# A two-helix minibinder against a thioesterase domain

The target is a thioesterase domain-containing protein from Alphaproteobacteria. Its binding site takes in a helix near the N-terminus, a neighboring hydrophobic patch, a tryptophan-bearing loop and a positively charged C-terminal tail.

Target sequence: MNERHKRVSDNTKPDPDTLPPNIQAILRKRSPASAYLGLEFIACDPQAGTVTVAYEASDNLCNLWGGIHGGMVSAMMDDVLSLALGLTIDWGQITPTLELKTSFIQAARPGRLMAHAHVIRRGRSISFAEATLTDAEGTLLATASTTASVVTLKRKK

Starting binder sequence: MKPFSEMTEEELREWARKYADSIIEYARRNGYNDNMTEEEAVDVVLYQNAMALAYKSMRELAARQ

Modelled complex:
Amino acid sequence: MNERHKRVSDNTKPDPDTLPPNIQAILRKRSPASAYLGLEFIACDPQAGTVTVAYEASDNLCNLWGGIHGGMVSAMMDDVLSLALGLTIDWGQITPTLELKTSFIQAARPGRLMAHAHVIRRGRSISFAEATLTDAEGTLLATASTTASVVTLKRKK
Amino acid sequence: MKPFSEMTEEELREWARKYADSIIEYARRNGYNDNMTEEEAVDVVLYQNAMALAYKSMRELAARQ
């Protein structure tokens, strides 16, 4: 029953499970929308500028065609892209989305979907990222790109 | 200042609270929730900085080796 796998030898990769519990809680916190989409955080690589998540997409996301509504796919893409942009900011910055473009390559079905986002460029006031959505077998379902502003918040003395 | 990797949840929320007025004003100015509470604003700050906090905490822990 239990299958013992050899450990991955790359000890330099970030492992969210090794973070302090309070940081893990923040990293895994989901907005109401992210929770509805079925977000599950899997991994990030701050050096590579990448984030990987899953979306456990329920039947409630479907249109009458039986596929996940394109707007819901776009919401998943926006969600994972926003996470990736979080790798690029300094303390007290936010990255409001200015533009999101999603290309629907194939119909997405309910179930476990994989999203992978990659920071293209972090500018002083504008950042760019791209992402893909695949099914459990690796079939490409959608691609997306985003442009976000970088806004620095004022800190109270 | 205490390293982020050593902060309690309450300490992290107090750190985030220093940006709450800015978030509330930003939301009002840009047509988002114009009745945002301070606690909602703290949540936004923590959520928007979640990846940066995780990354910095990893670096702090590695440096203590």

All structures and outcomes here are computed, and none has been confirmed by experiment. Each step changes the best design so far, called the reference, and is compared with it.

## Around the target's N-terminal helix

What does valine in place of Leu12 do, where the binder's first helix rests on the target's Asn22, Ile23 and Ile26? Predicted affinity is about the same, so the reference stays. The shorter valine only grazes those residues, suggesting that leucine's full reach is dispensable.

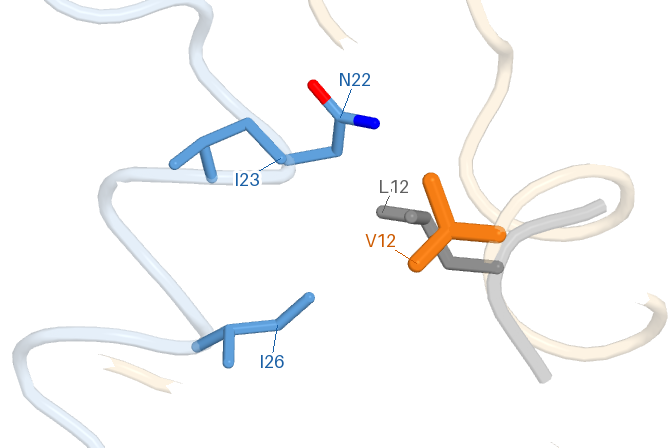
Valine in place of Leu12, with the old side chain gray, the new one orange and target Asn22, Ile23 and Ile26 blue. In every panel, a dashed line is a polar contact in that particular model; the description keeps to bonds found in a majority of the models.

What about asparagine in place of Ser5, with phenylalanine in place of Leu53? The serine, in the binder's opening loop, brushes target Pro20, while the leucine, in the second helix, meets target Ile26 and Trp91. The pair ranks level with the reference and is set aside. Asparagine settles against Pro20 and phenylalanine against target Ile23 and Trp91, but binder Met58 loses contacts, perhaps offsetting any gain.

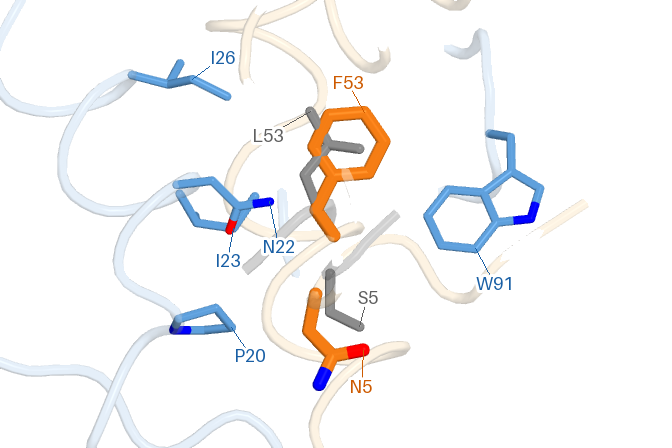
Phenylalanine in place of Leu53 and asparagine in place of Ser5, with target Pro20, Ile23, Ile26 and Trp91.

## Target Pro46 and the tail

How does tryptophan fare in place of Tyr55, which leans from the second helix onto target Pro46? Expected affinity hardly moves, and tyrosine stays. The larger ring meets the same proline, so its extra surface apparently adds little.

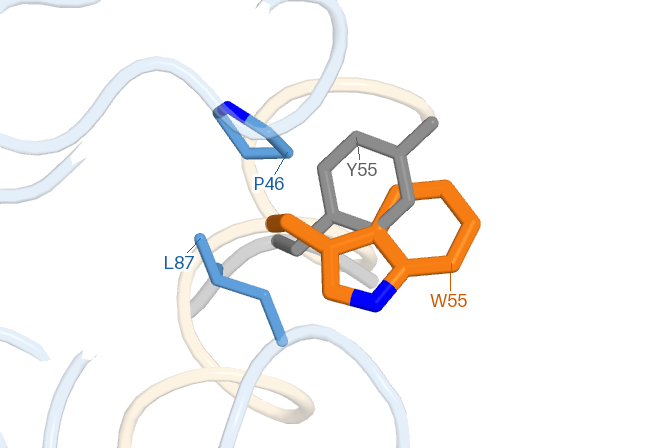
Tryptophan in place of Tyr55, with target Pro46 and Leu87.

What follows from glutamine in place of Tyr19, a first-helix residue lying against target Gly92, Leu153, Lys154 and Arg155? The change is predicted to diminish binding and is dropped. No reliable pose emerges, but a flexible polar side chain plausibly cannot replace a broad ring between loop and tail.

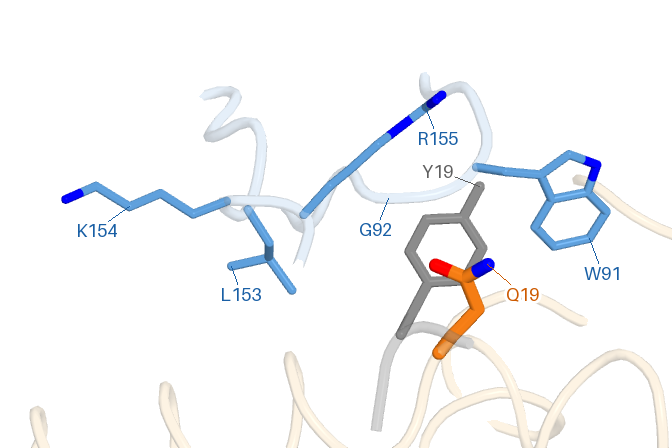
Glutamine in place of Tyr19, with target Trp91, Gly92, Leu153, Lys154 and Arg155.

And valine in place of Tyr55, the ring on target Pro46? This ranks better and becomes the reference. Valine keeps the proline contact, while binder Leu53 gains target Ile23 and binder Met58 gains target Pro16. A compact side chain may let the helix settle better than either aromatic ring does.

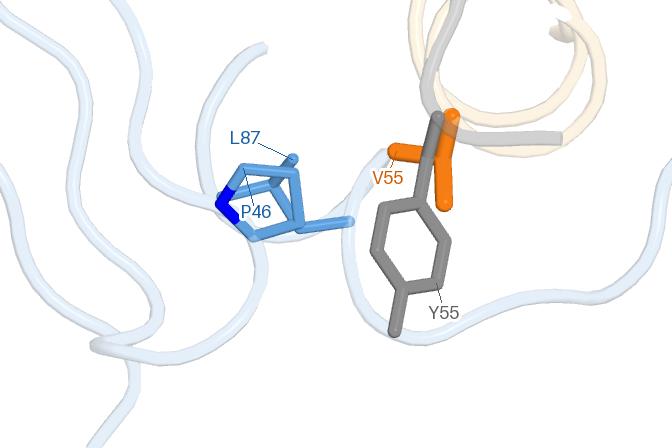
Valine in place of Tyr55, with target Pro46 and Leu87.

## The second helix and the hydrophobic patch

What happens with methionine in place of Ala50 and arginine in place of Met51? The alanine touches target Ile26, and the original methionine nestles among target Phe41, Cys44, Gly86 and Leu87. Predicted affinity is lower, so neither is kept. The new methionine still meets Ile26, while arginine reaches into the patch and hydrogen bonds to the backbone of target Leu27. Burying a charge is a likely cost, though the two changes cannot be separated.

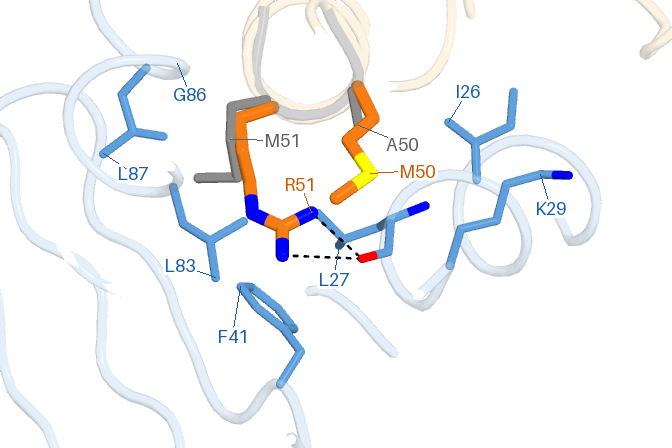
Arginine in place of Met51 and methionine in place of Ala50, with target Ile26, Leu27, Phe41, Leu83 and Leu87.

How does that same patch take leucine in place of Met51? The variant ranks worse and is dropped. Leucine touches target Leu27, Phe41, Leu83 and Leu87 but loses Cys44 and Gly86. Hydrophobicity alone seems insufficient, and methionine's slender, flexible chain may reach where a branched one cannot.

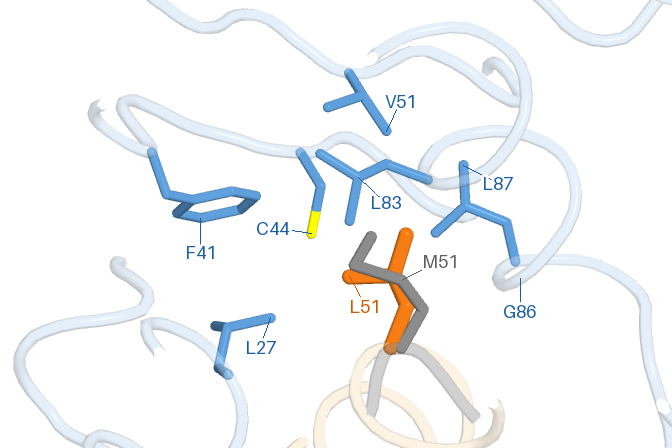
Leucine in place of Met51, with target Leu27, Phe41, Cys44, Leu83, Gly86 and Leu87.

What of phenylalanine in place of Met51, among the same neighbors? It is predicted to destabilize the complex severely, and methionine remains. The binder cannot be placed with confidence, but a rigid ring may simply be too wide for this spot.

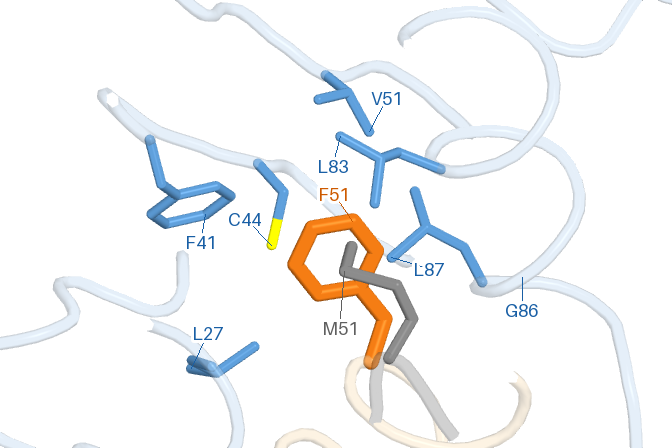
Phenylalanine in place of Met51, with target Leu27, Phe41, Cys44, Leu83, Gly86 and Leu87.

What comes of isoleucine in place of Ser5, which skims target Pro20, and tryptophan in place of Ser57, which touches target Ile23? The ranking is essentially unchanged, and both serines stay. Isoleucine finds no steady partner, while tryptophan spreads over target Thr18, Leu19 and Pro20. Packing lost elsewhere on target Ile23 and Ile26 may cancel that addition.

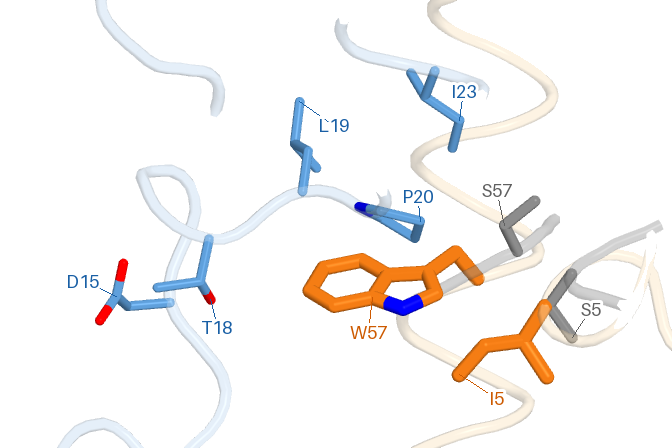
Tryptophan in place of Ser57 and isoleucine in place of Ser5, with target Thr18, Leu19, Pro20 and Ile23.

How about valine in place of Ala54, which sits against target Leu27? Predicted binding holds steady, and the reference stands. Valine keeps Leu27 and adds target Leu19, so there appears to be room for a little bulk but no reward for it.

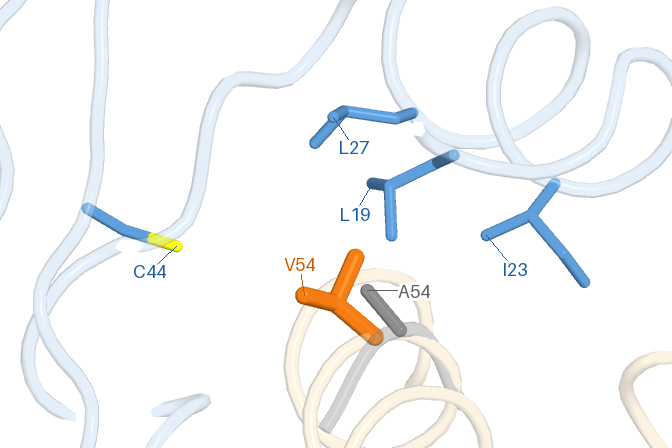
Valine in place of Ala54, with target Leu19, Ile23, Leu27 and Cys44.

## The target's tail and N-terminal helix

What does asparagine do in place of Ser22, a first-helix residue that touches target Leu153 and Lys154 and hydrogen bonds to the latter's backbone? It is expected to reduce affinity and is not kept. The hydrogen bond survives, but packing shifts from Lys154 to target Arg155, and binder Tyr19 loses Leu153 and Lys154. The larger side chain probably nudges the tail aside.

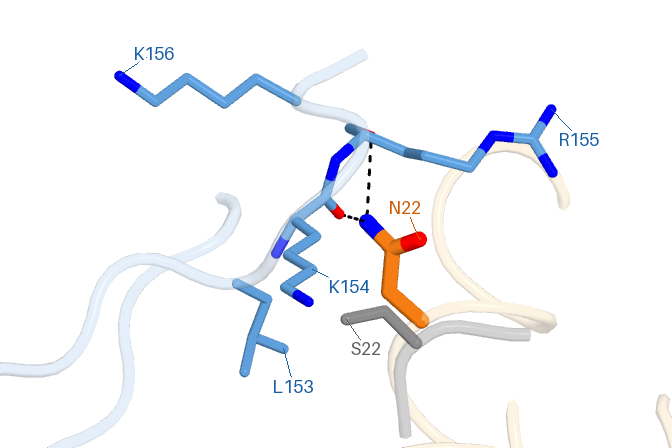
Asparagine in place of Ser22, with target Leu153, Lys154, Arg155 and Lys156.

What results from lysine in place of Asp21 together with valine in place of Leu53? The aspartate forms a salt bridge with target Lys156, and the leucine covers target Ile23 and Ile26. Predicted affinity is far lower, and the pair is discarded. With no dependable pose, charge repulsion at the tail and lost hydrophobic reach both remain possible causes.

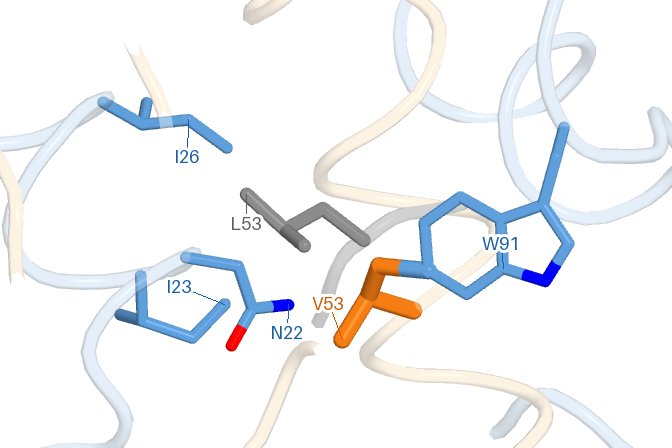
Valine in place of Leu53, with target Asn22, Ile23, Ile26 and Trp91.

How does isoleucine fare in place of Leu12, which now rests on target Ile23 and Ile26? It is predicted to boost binding and joins Val55 in the reference. Its partners are the same, so its own contacts do not explain the gain. A subtle repositioning may contribute, since binder Met7 regains a backbone hydrogen bond to target Asn22 and binder Leu46 meets target Trp91.

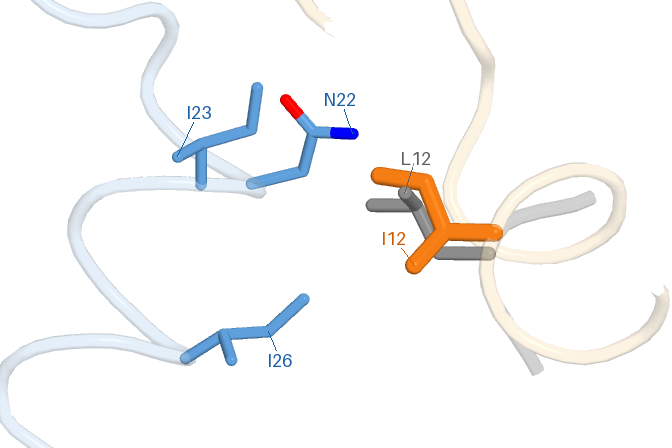
Isoleucine in place of Leu12, with target Asn22, Ile23 and Ile26.

What about lysine in place of Leu46 and proline in place of Leu53? Both second-helix leucines touch target Trp91, and the latter also meets target Ile23 and Ile26. The variant ranks far worse and is dropped, with no trustworthy pose to inspect. Proline may disrupt the helix, and lysine brings charge to a hydrophobic contact, so either could be responsible.

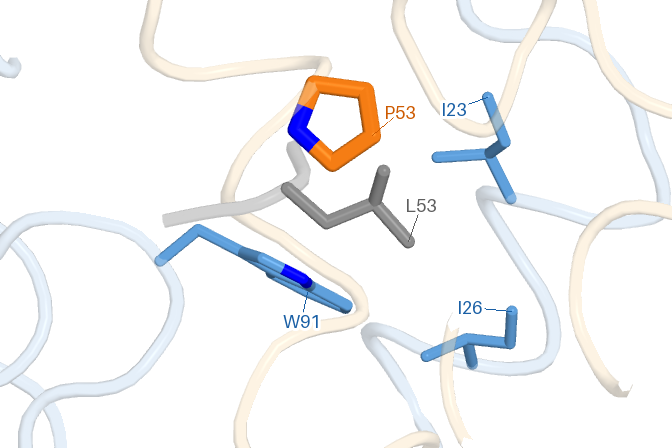
Proline in place of Leu53, laid onto the earlier design's pose, with target Ile23, Ile26 and Trp91.

What happens with tyrosine in place of Ile12, which contacts target Ile23 and Ile26, and asparagine in place of Tyr47, which extends from the second helix to target Ser31? Together they are predicted to diminish binding, and the reference stays. Tyrosine keeps both isoleucines and adds target Asn22, while asparagine scarcely reaches Ser31. Crowding at one position or thinner packing at the other could explain the loss.

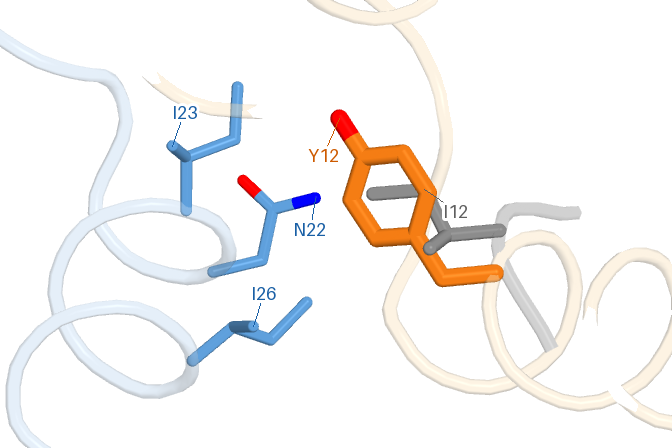
Tyrosine in place of Ile12, with target Asn22, Ile23 and Ile26.

## The first helix between loop and tail

What is the effect of phenylalanine in place of Tyr26, whose ring lies on target Ile94? Expected affinity is similar, so tyrosine is retained. Phenylalanine touches Ile94 and target Pro96, suggesting that the hydroxyl contributes little.

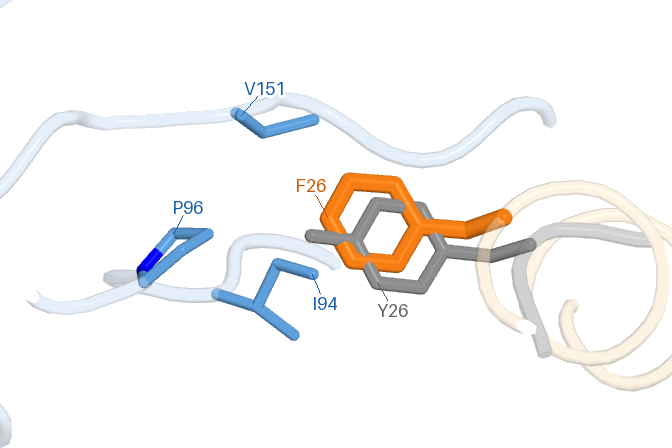
Phenylalanine in place of Tyr26, with target Ile94, Pro96 and Val151.

How does the binder respond to tryptophan in place of Tyr19 and tyrosine in place of its own Ile23? The old tyrosine spans target Trp91, Gly92 and Leu153 through Arg155, while the isoleucine touches Leu153. The pair is predicted to stabilize the complex and enters the reference. Tryptophan lies against Trp91, Gly92 and Arg155, and the new tyrosine bridges target Gly92, Ile94 and Leu153. The rings may jointly fill the space between loop and tail, though neither can be credited alone.

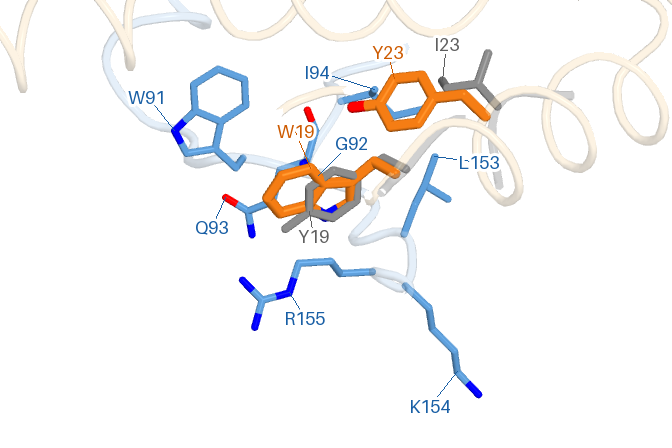
Tryptophan in place of Tyr19 and tyrosine in place of binder Ile23, with target Trp91, Gly92, Ile94, Leu153 and Arg155.

And threonine in place of Asp21, which has no steady target partner in this reference? It ranks about the same and is not carried forward. Threonine merely brushes target Lys156, consistent with a peripheral role for the position in this design.

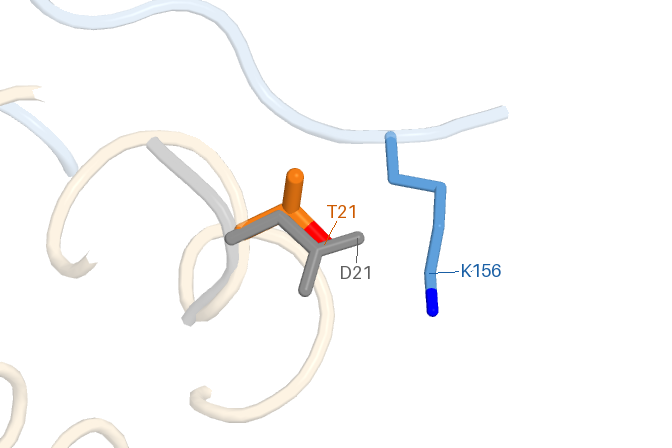
Threonine in place of Asp21, with target Lys156.

What does glutamate do in place of Trp19, the ring against target Trp91, Gly92 and Arg155? It is expected to reduce affinity sharply, so tryptophan stays. Glutamate forms a salt bridge with Arg155, but the ring's packing disappears, and binder Lys18 and Ser22 lose their hydrogen bonds to the tail's backbone. Pairing charges apparently cannot repay those losses.

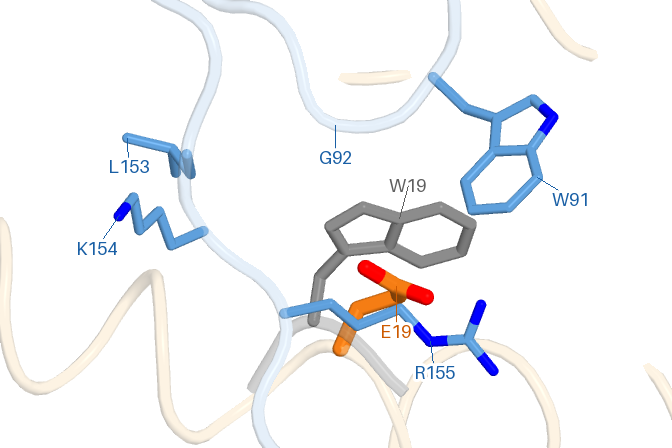
Glutamate in place of Trp19, with target Trp91, Gly92, Leu153, Lys154 and Arg155.

## The whole interface

The best design overall carries Ile12, Trp19, Tyr23 and Val55, and its predicted affinity is far higher than that of the starting binder.

Its sequence: MKPFSEMTEEEIREWARKWADSYIEYARRNGYNDNMTEEEAVDVVLYQNAMALAVKSMRELAARQ

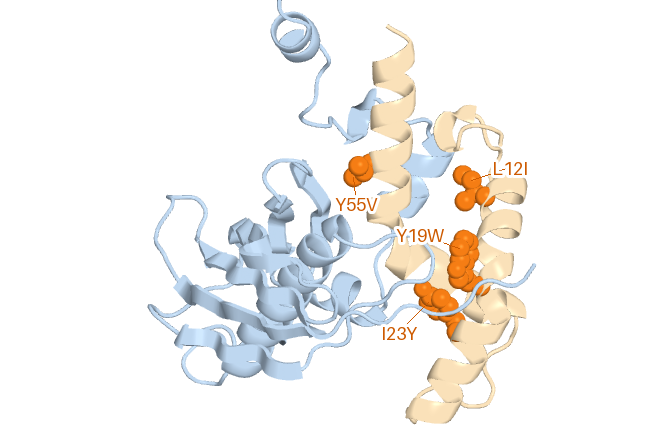
The final complex, with the target pale blue, the binder pale orange and side chains that differ from the start as orange spheres.

On the binder's second helix, the predictions favor methionine at position 51, set into the patch around target Phe41, Cys44 and Leu87. They prefer compact valine to an aromatic ring at position 55, against target Pro46. Position 53 appears to suit a sizable hydrophobic residue, leucine or phenylalanine, linking the target's N-terminal helix to its Trp91.

On the first helix, they favor isoleucine at position 12 against target Ile23 and Ile26, and an aromatic pair at 19 and 23 between the target's loop and tail. A small serine at 22 supplies a hydrogen bond to the tail's backbone. Extra bulk at binder positions 54 and 57 brings no evident benefit.

The predictions argue against leucine or phenylalanine at binder position 51, asparagine at 22, and glutamine or glutamate at 19, even with a salt bridge on offer. Arginine at 51, lysine at 21 or 46, valine or proline at 53, tyrosine at 12 and asparagine at 47 also deserve caution, although each appears only alongside another change. Overall, the modelled interface favors hydrophobic side chains of closely matched shape, supported by hydrogen bonds to the target's backbone.